Student: The target is a DUF2284 domain-containing protein from the Terrabacteria group, possibly just one domain of it.

Target sequence: MIDQFVQKALDFGFSHAGPMDPRTLEVRTEVRQMCASNLCHAYGRSWSCPPAVGSLAEHRLTIERYSIGLIVQYTAELDDPYDFETMQAADRRQSRLLAGFRRVLWPHFPDLLALGNGPCSICKTCTYPDTPCRFPKLLIESMEAFGLVVSDVCTANGLGYYYGPETITYTGCYLLK

Starting 64-residue minibinder: RRRELIERLLGLGQQAAEQAAQNIVRRGDPEDIEILEELLEIAEEDSPFYQFLQRLLEEYRERR

Structure prediction before any mutation:
């Protein structure tokens, strides 16, 4: 059953995809500390990032409600290690694919939860903190904000994380049911 | 110039920053390795990124 959605993800435009067992997801405090260091520049600026999102304990409980998941990845080739324009374009591409593929999954998995490769990018400008989120059902929190070490998730589920020199790969996932 | 690259690397999300660091090490230019050493000074010591960078640079030095 999950294998058909792996193929559908590839057909939709992802470069790699594979089944994910939600029980392999380990929520780690040190990953949230990376978000707090503002490396992604979204801490305290988005409904999808700390401190606006739930506690790590709440995230662990959320993961426990699911038994089936899917990892999806988009890979681009870089001209050199400092090809920031391509890195940023690939980041946006993965984010759009992740958000869009929910339309294929949703008829089959109405309670799915998507975890992305960065802060939610649905709105051009987030309403945090002035007004409530405009699209709370569509909000996508990153895997890192959820406390996950993305490379460990990929390895535990038989996928790569780094696909070699002169490439960039962005990883996201779905908790399906 | 170097400061500008560091600022742009810090502007990347964690996934991109880790992979950019790997790409830099794989190319192996000494001036680029110095950029990674400066990133290590900025990173939180108990973070996965710090530990990732530290291992990456240790492996580079051992292969030299």

What is the site like?

Tutor: It includes the target's helical M34, F84, M87 and E144, a strand from T167 to T171, and loops bearing Y82, Y161 and Y162. The binder's second helix lies along that strand. All structures and binding outcomes here come from calculation rather than measurement.

Student: The first trial changes the binder by Q19E/Q22S/S47V. What do those residues touch?

Tutor: Q19 lies against target Y162, I168 and T169 and hydrogen-bonds to the T169 backbone. Q22 meets target Y162, and S47 grazes target M34. The trial is computed to be strongly unfavorable. The model cannot place this binder reliably, so there are no new contacts to interpret.

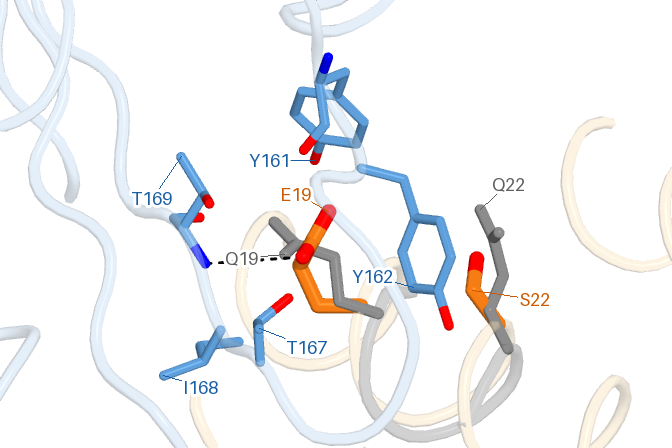
Q19E and Q22S near target Y162, I168 and T169, with old side chains gray, new ones orange and target residues blue. Each close-up shows one of several predicted models, with close polar atoms joined by dashes; the discussion ignores those that don't recur across predictions.

Student: What about L9K/I24Y/D46N?

Tutor: L9 rests on target F84 and I24 on Y82, while D46 skims target E30 and Q33. This combination is predicted to weaken binding. K9 hydrogen-bonds to the target's P81 backbone and Y24 meets P81 and Y82, but N46 has no steady partner and binder L5 loses F84. Lysine may suit this greasy patch poorly, though its effect is not isolated.

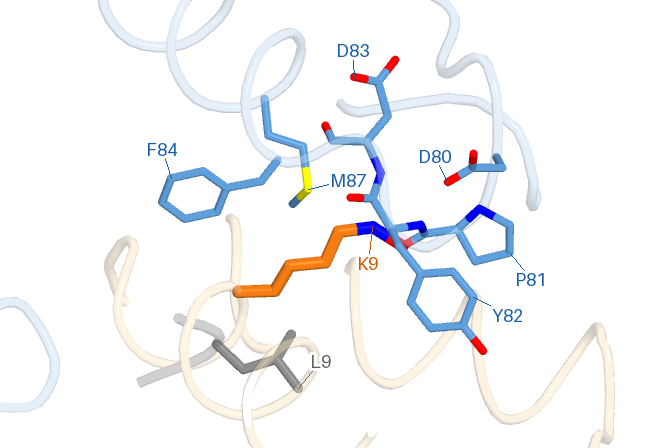
L9K beside target P81, Y82, F84 and M87.

Student: And A16K alone?

Tutor: A16 sits against target Y170. With lysine there, the design is far less likely to bind, by the model. K16 gains a salt bridge with target D91, yet binder L12 loses M87, and binder I24 and D32 lose Y82. The longer side chain probably crowds a snug spot and shifts the binder.

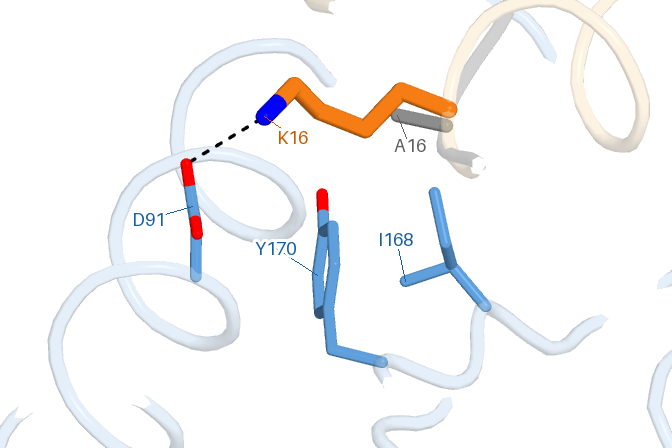
A16K with target D91, I168 and Y170.

Student: What happens with Q19E by itself?

Tutor: Q19 is the glutamine bonded to the target's T169 backbone. Replacing it is predicted to destabilize the complex. E19 keeps the same contacts, so they don't explain the result. Partly burying a negative charge may cost more than burying a neutral amide.

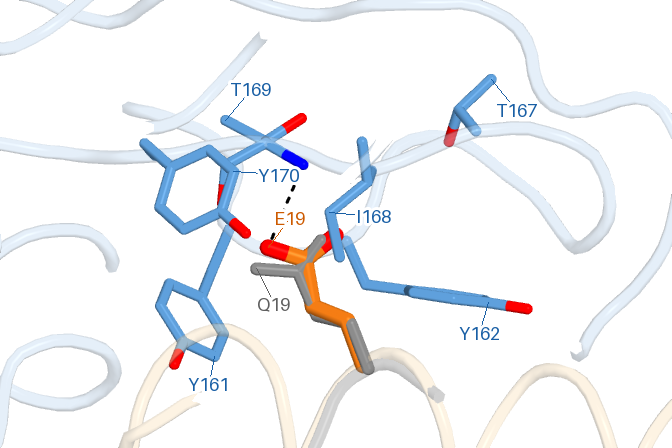
Q19E near target Y162, I168 and T169.

Student: How about L10R/Q15L/I35V?

Tutor: L10 brushes target L39 and H41, and I35 contacts Y82. Q15 hydrogen-bonds to target E144 and the T171 backbone while lying against V150 and Y161. The set is disfavored by the calculation. L15 still meets V150 and Y161 but cannot make those hydrogen bonds, a plausible cost. R10 and V35 touch the target only lightly.

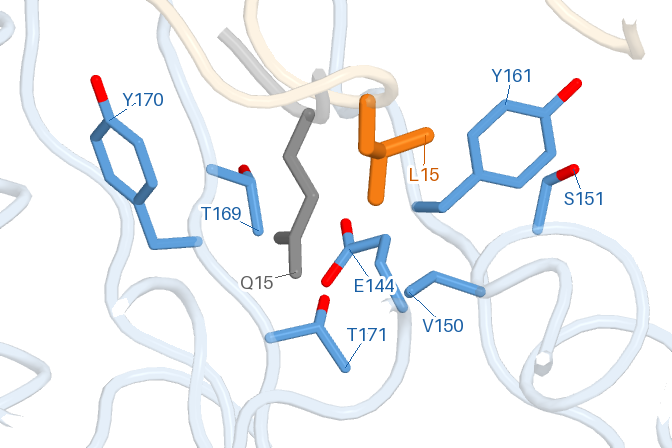
Q15L among target E144, V150, Y161 and T171.

Student: What does R1S do?

Tutor: R1, at the binder's tip, has no lasting target contact. The change is computed to be favorable, and it enters the baseline. S1 has no partner either. Binder F49 picks up target L39, but the contacts offer no clear explanation.

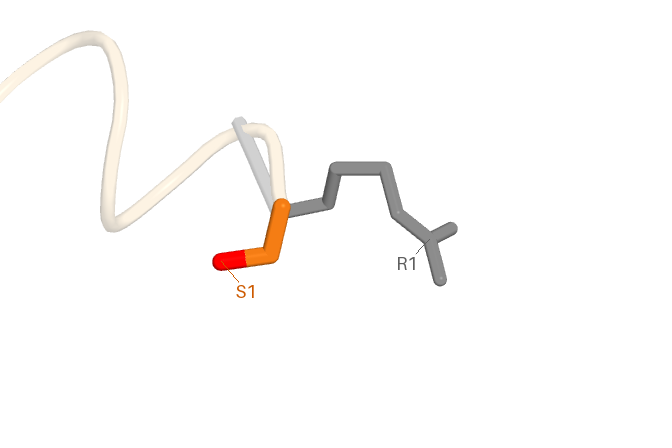
R1S, with no target residue close enough to draw.

Student: On that baseline, what about Q15I/Q19F/P48K?

Tutor: Both glutamines hydrogen-bond to the target strand, and P48 rests on target E30, V31 and M34. The trial is predicted to weaken binding greatly. I15 contacts only Y170, F19 lies against Y161, Y162, I168 and T169 without the hydrogen bond, and K48 loses V31. Hydrophobic contact seems a poor substitute for bonds to the strand, although the blame may be shared.

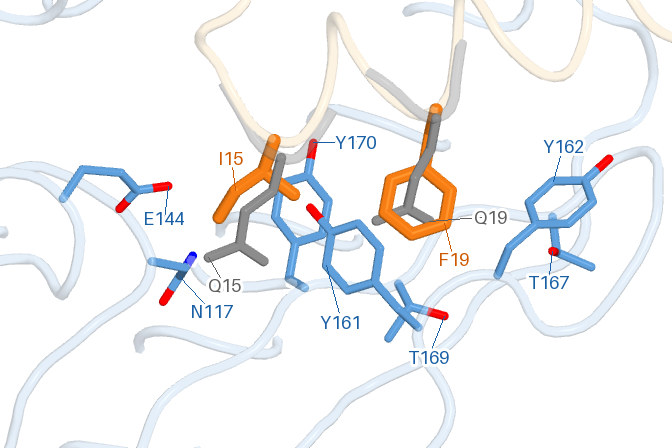
Q15I and Q19F near target E144, Y161, Y162, T169 and Y170.

Student: And I35L?

Tutor: In this baseline, I35 only grazes target Y82. Leucine is disfavored by the calculation. L35 makes no steady target contact, binder L5 loses F84, and binder L10 loses its backbone hydrogen bond to H41. Isoleucine's shape may help seat the helices.

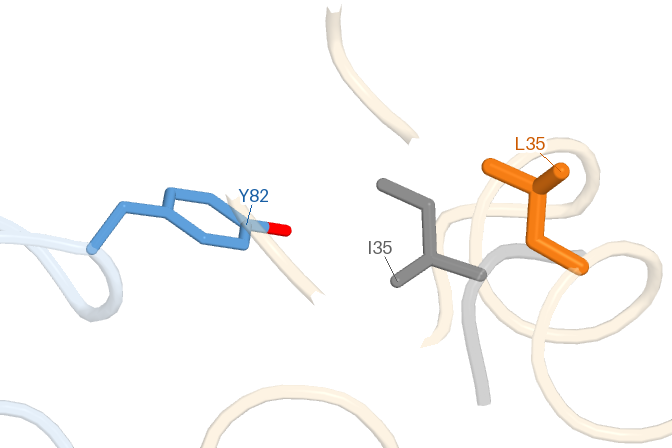
I35L beside target Y82.

Student: What comes of G11A/Q15R/D32Q?

Tutor: G11 skims target H41, Q15 bonds to target E144 and T171, and D32 hydrogen-bonds to target Y82. These changes are computed to be highly unfavorable. R15 forms a salt bridge with E144 and bonds to the G116 and T171 backbones, but loses Y161. Q32 touches Y82 without the hydrogen bond, and A11 still skims H41. Arginine may be too bulky here, though any of the changes could contribute.

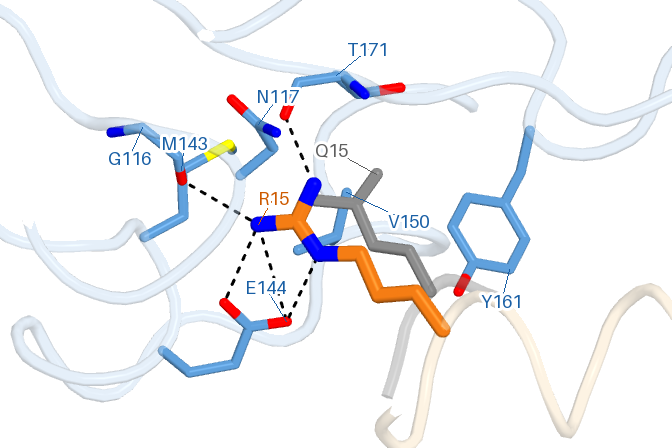
Q15R with target G116, N117, E144, V150 and T171.

Student: How does E44N fare?

Tutor: E44, in a binder loop, touches target S37. Predicted binding is essentially unchanged, so the baseline stays. N44 touches S37 too, suggesting that the charge matters little.

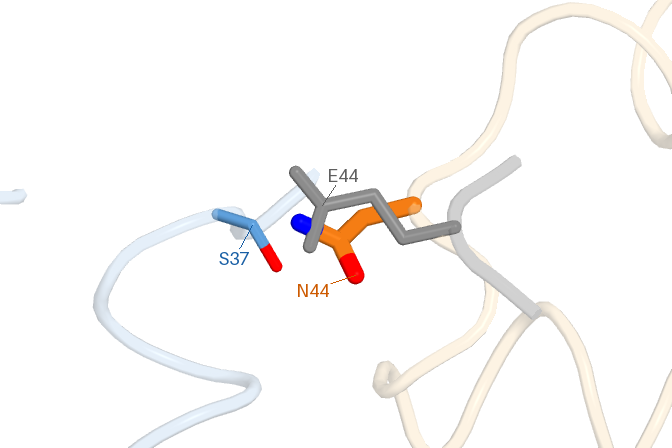
E44N next to target S37.

Student: What about L10N/D32G/D46N?

Tutor: L10's backbone hydrogen-bonds to target H41, D32 bonds to target Y82, and D46 brushes target E30 and Q33. The trial is predicted to stabilize the complex, and all three changes join the baseline. N10 merely grazes L39, G32 grazes Y82, and N46 has no steady partner, so contacts don't account for the gain. Removing negative charge near the target's acidic residues might help, but no change can be singled out.

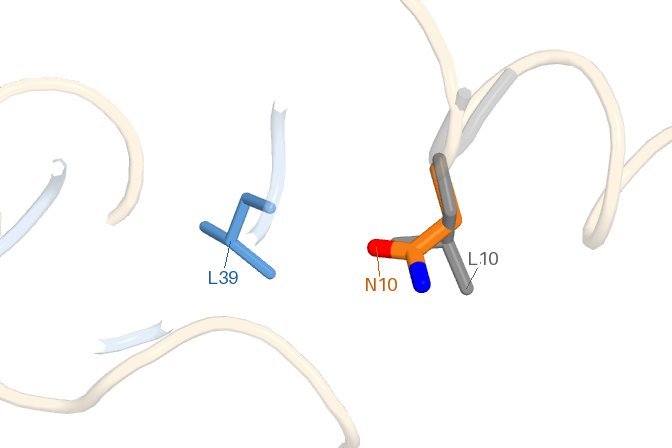
L10N near target L39.

Student: And L12F/R26V/F49M?

Tutor: L12 lies against target F84 and M87. R26 lightly touches target Y162 and P165, as F49 does M34. This design is less likely to bind, by the model. F12 keeps the same partners, V26 meets P165, and M49 has none. Binder N23 loses its hydrogen bond to the target's E166 backbone, which may be part of the cost.

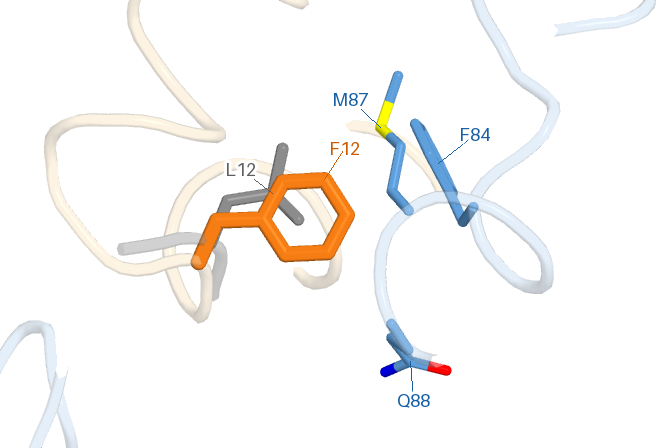
L12F with target F84, M87 and Q88.

Student: What happens with Q19V/G32F/P48M?

Tutor: Q19 bonds to the target's T169 backbone, G32 skims target Y82, and P48 contacts target E30 and M34. The calculation strongly disfavors this set, and no trustworthy binding arrangement emerges. Valine cannot make glutamine's side-chain hydrogen bond, but the other changes may also matter.

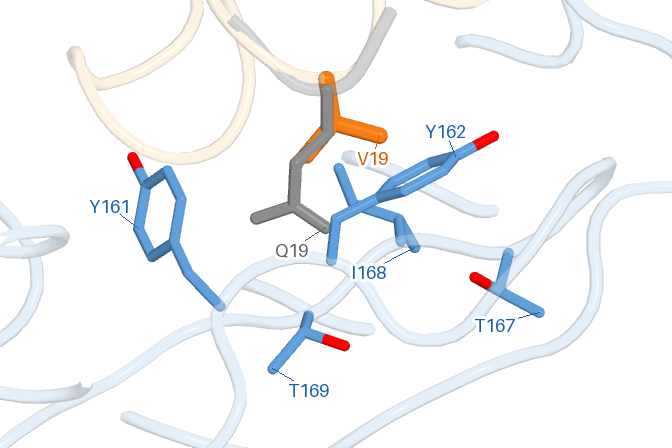
Q19V near target Y162, I168 and T169.

Student: How about Q22M/V25A/P48L?

Tutor: Q22 meets target Y162, V25 has no steady target contact, and P48 meets target E30 and M34. The combination is predicted to strengthen binding and becomes the baseline. M22 reaches both Y161 and Y162, L48 adds V31, and A25 stays clear of the target. Broader hydrophobic contact is a likely reason, though the credit cannot be divided.

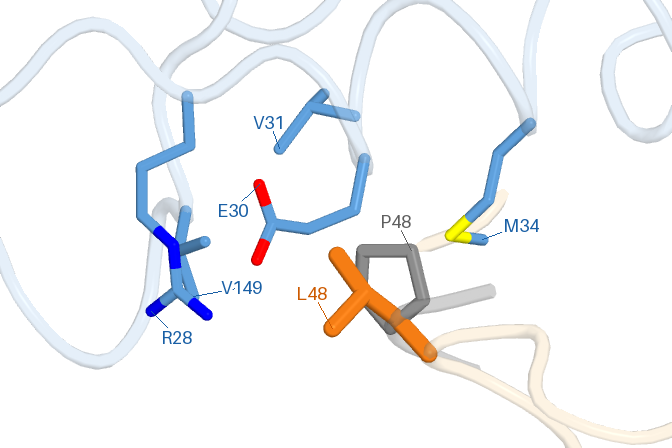
P48L beside target E30, V31 and M34.

Student: And N10A/N46D/S47E?

Tutor: In this baseline, N10's backbone hydrogen-bonds to target H41, while N46 and S47 have no steady partners. The trial is computed to be about neutral and is not kept. A10 brushes target L39 and C40, D46 meets M34, and E47 skims E30 and Q33, while binder L48 loses M34. Gains and losses may cancel, and acidic residues seem tolerable in this loop.

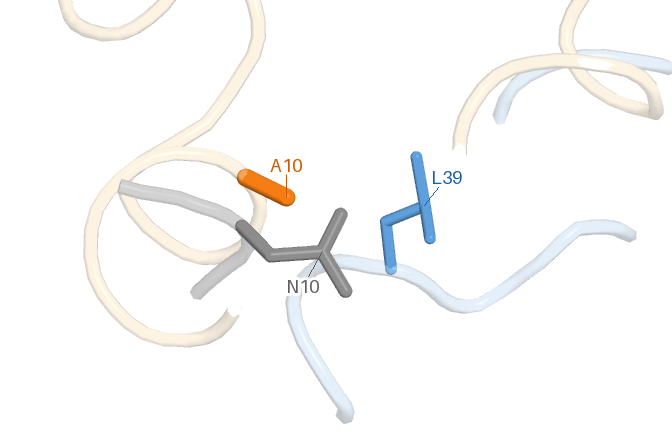
N10A near target L39.

Student: Which design is best overall?

Tutor: The one carrying R1S/L10N/Q22M/V25A/D32G/D46N/P48L. It is far more likely to bind than the start, by the model, and its interface is predicted with confidence.

Final sequence: SRRELIERLNGLGQQAAEQAAMNIARRGDPEGIEILEELLEIAEENSLFYQFLQRLLEEYRERR

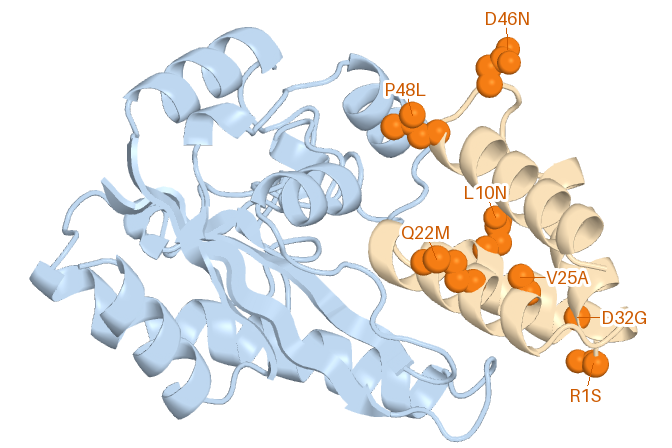
The final complex, with the target pale blue, the binder pale orange and side chains that differ from the start as orange spheres.

Student: So what does this target want from a binder?

Tutor: The predictions favor neutral hydrogen-bonding side chains along the target strand: binder Q15 for E144 and T171, Q19 for T169, and N23 for Y162 and the E166 and T167 backbones. They also favor a small residue at binder position 16, against target Y170.

Around that center, the favored design is largely hydrophobic. Binder L5, L9 and L12 cover target F84, I24 and I35 meet Y82, M22 spans Y161 and Y162, and L48 and F49 cover the region around M34. Several of these rest on combined changes or contacts alone.

The predictions argue against lysine at binder position 16, glutamate at 19 and leucine at 35, and every trial replacing Q15 or Q19 fares worse. They favor keeping the fit at the center over adding a salt bridge there.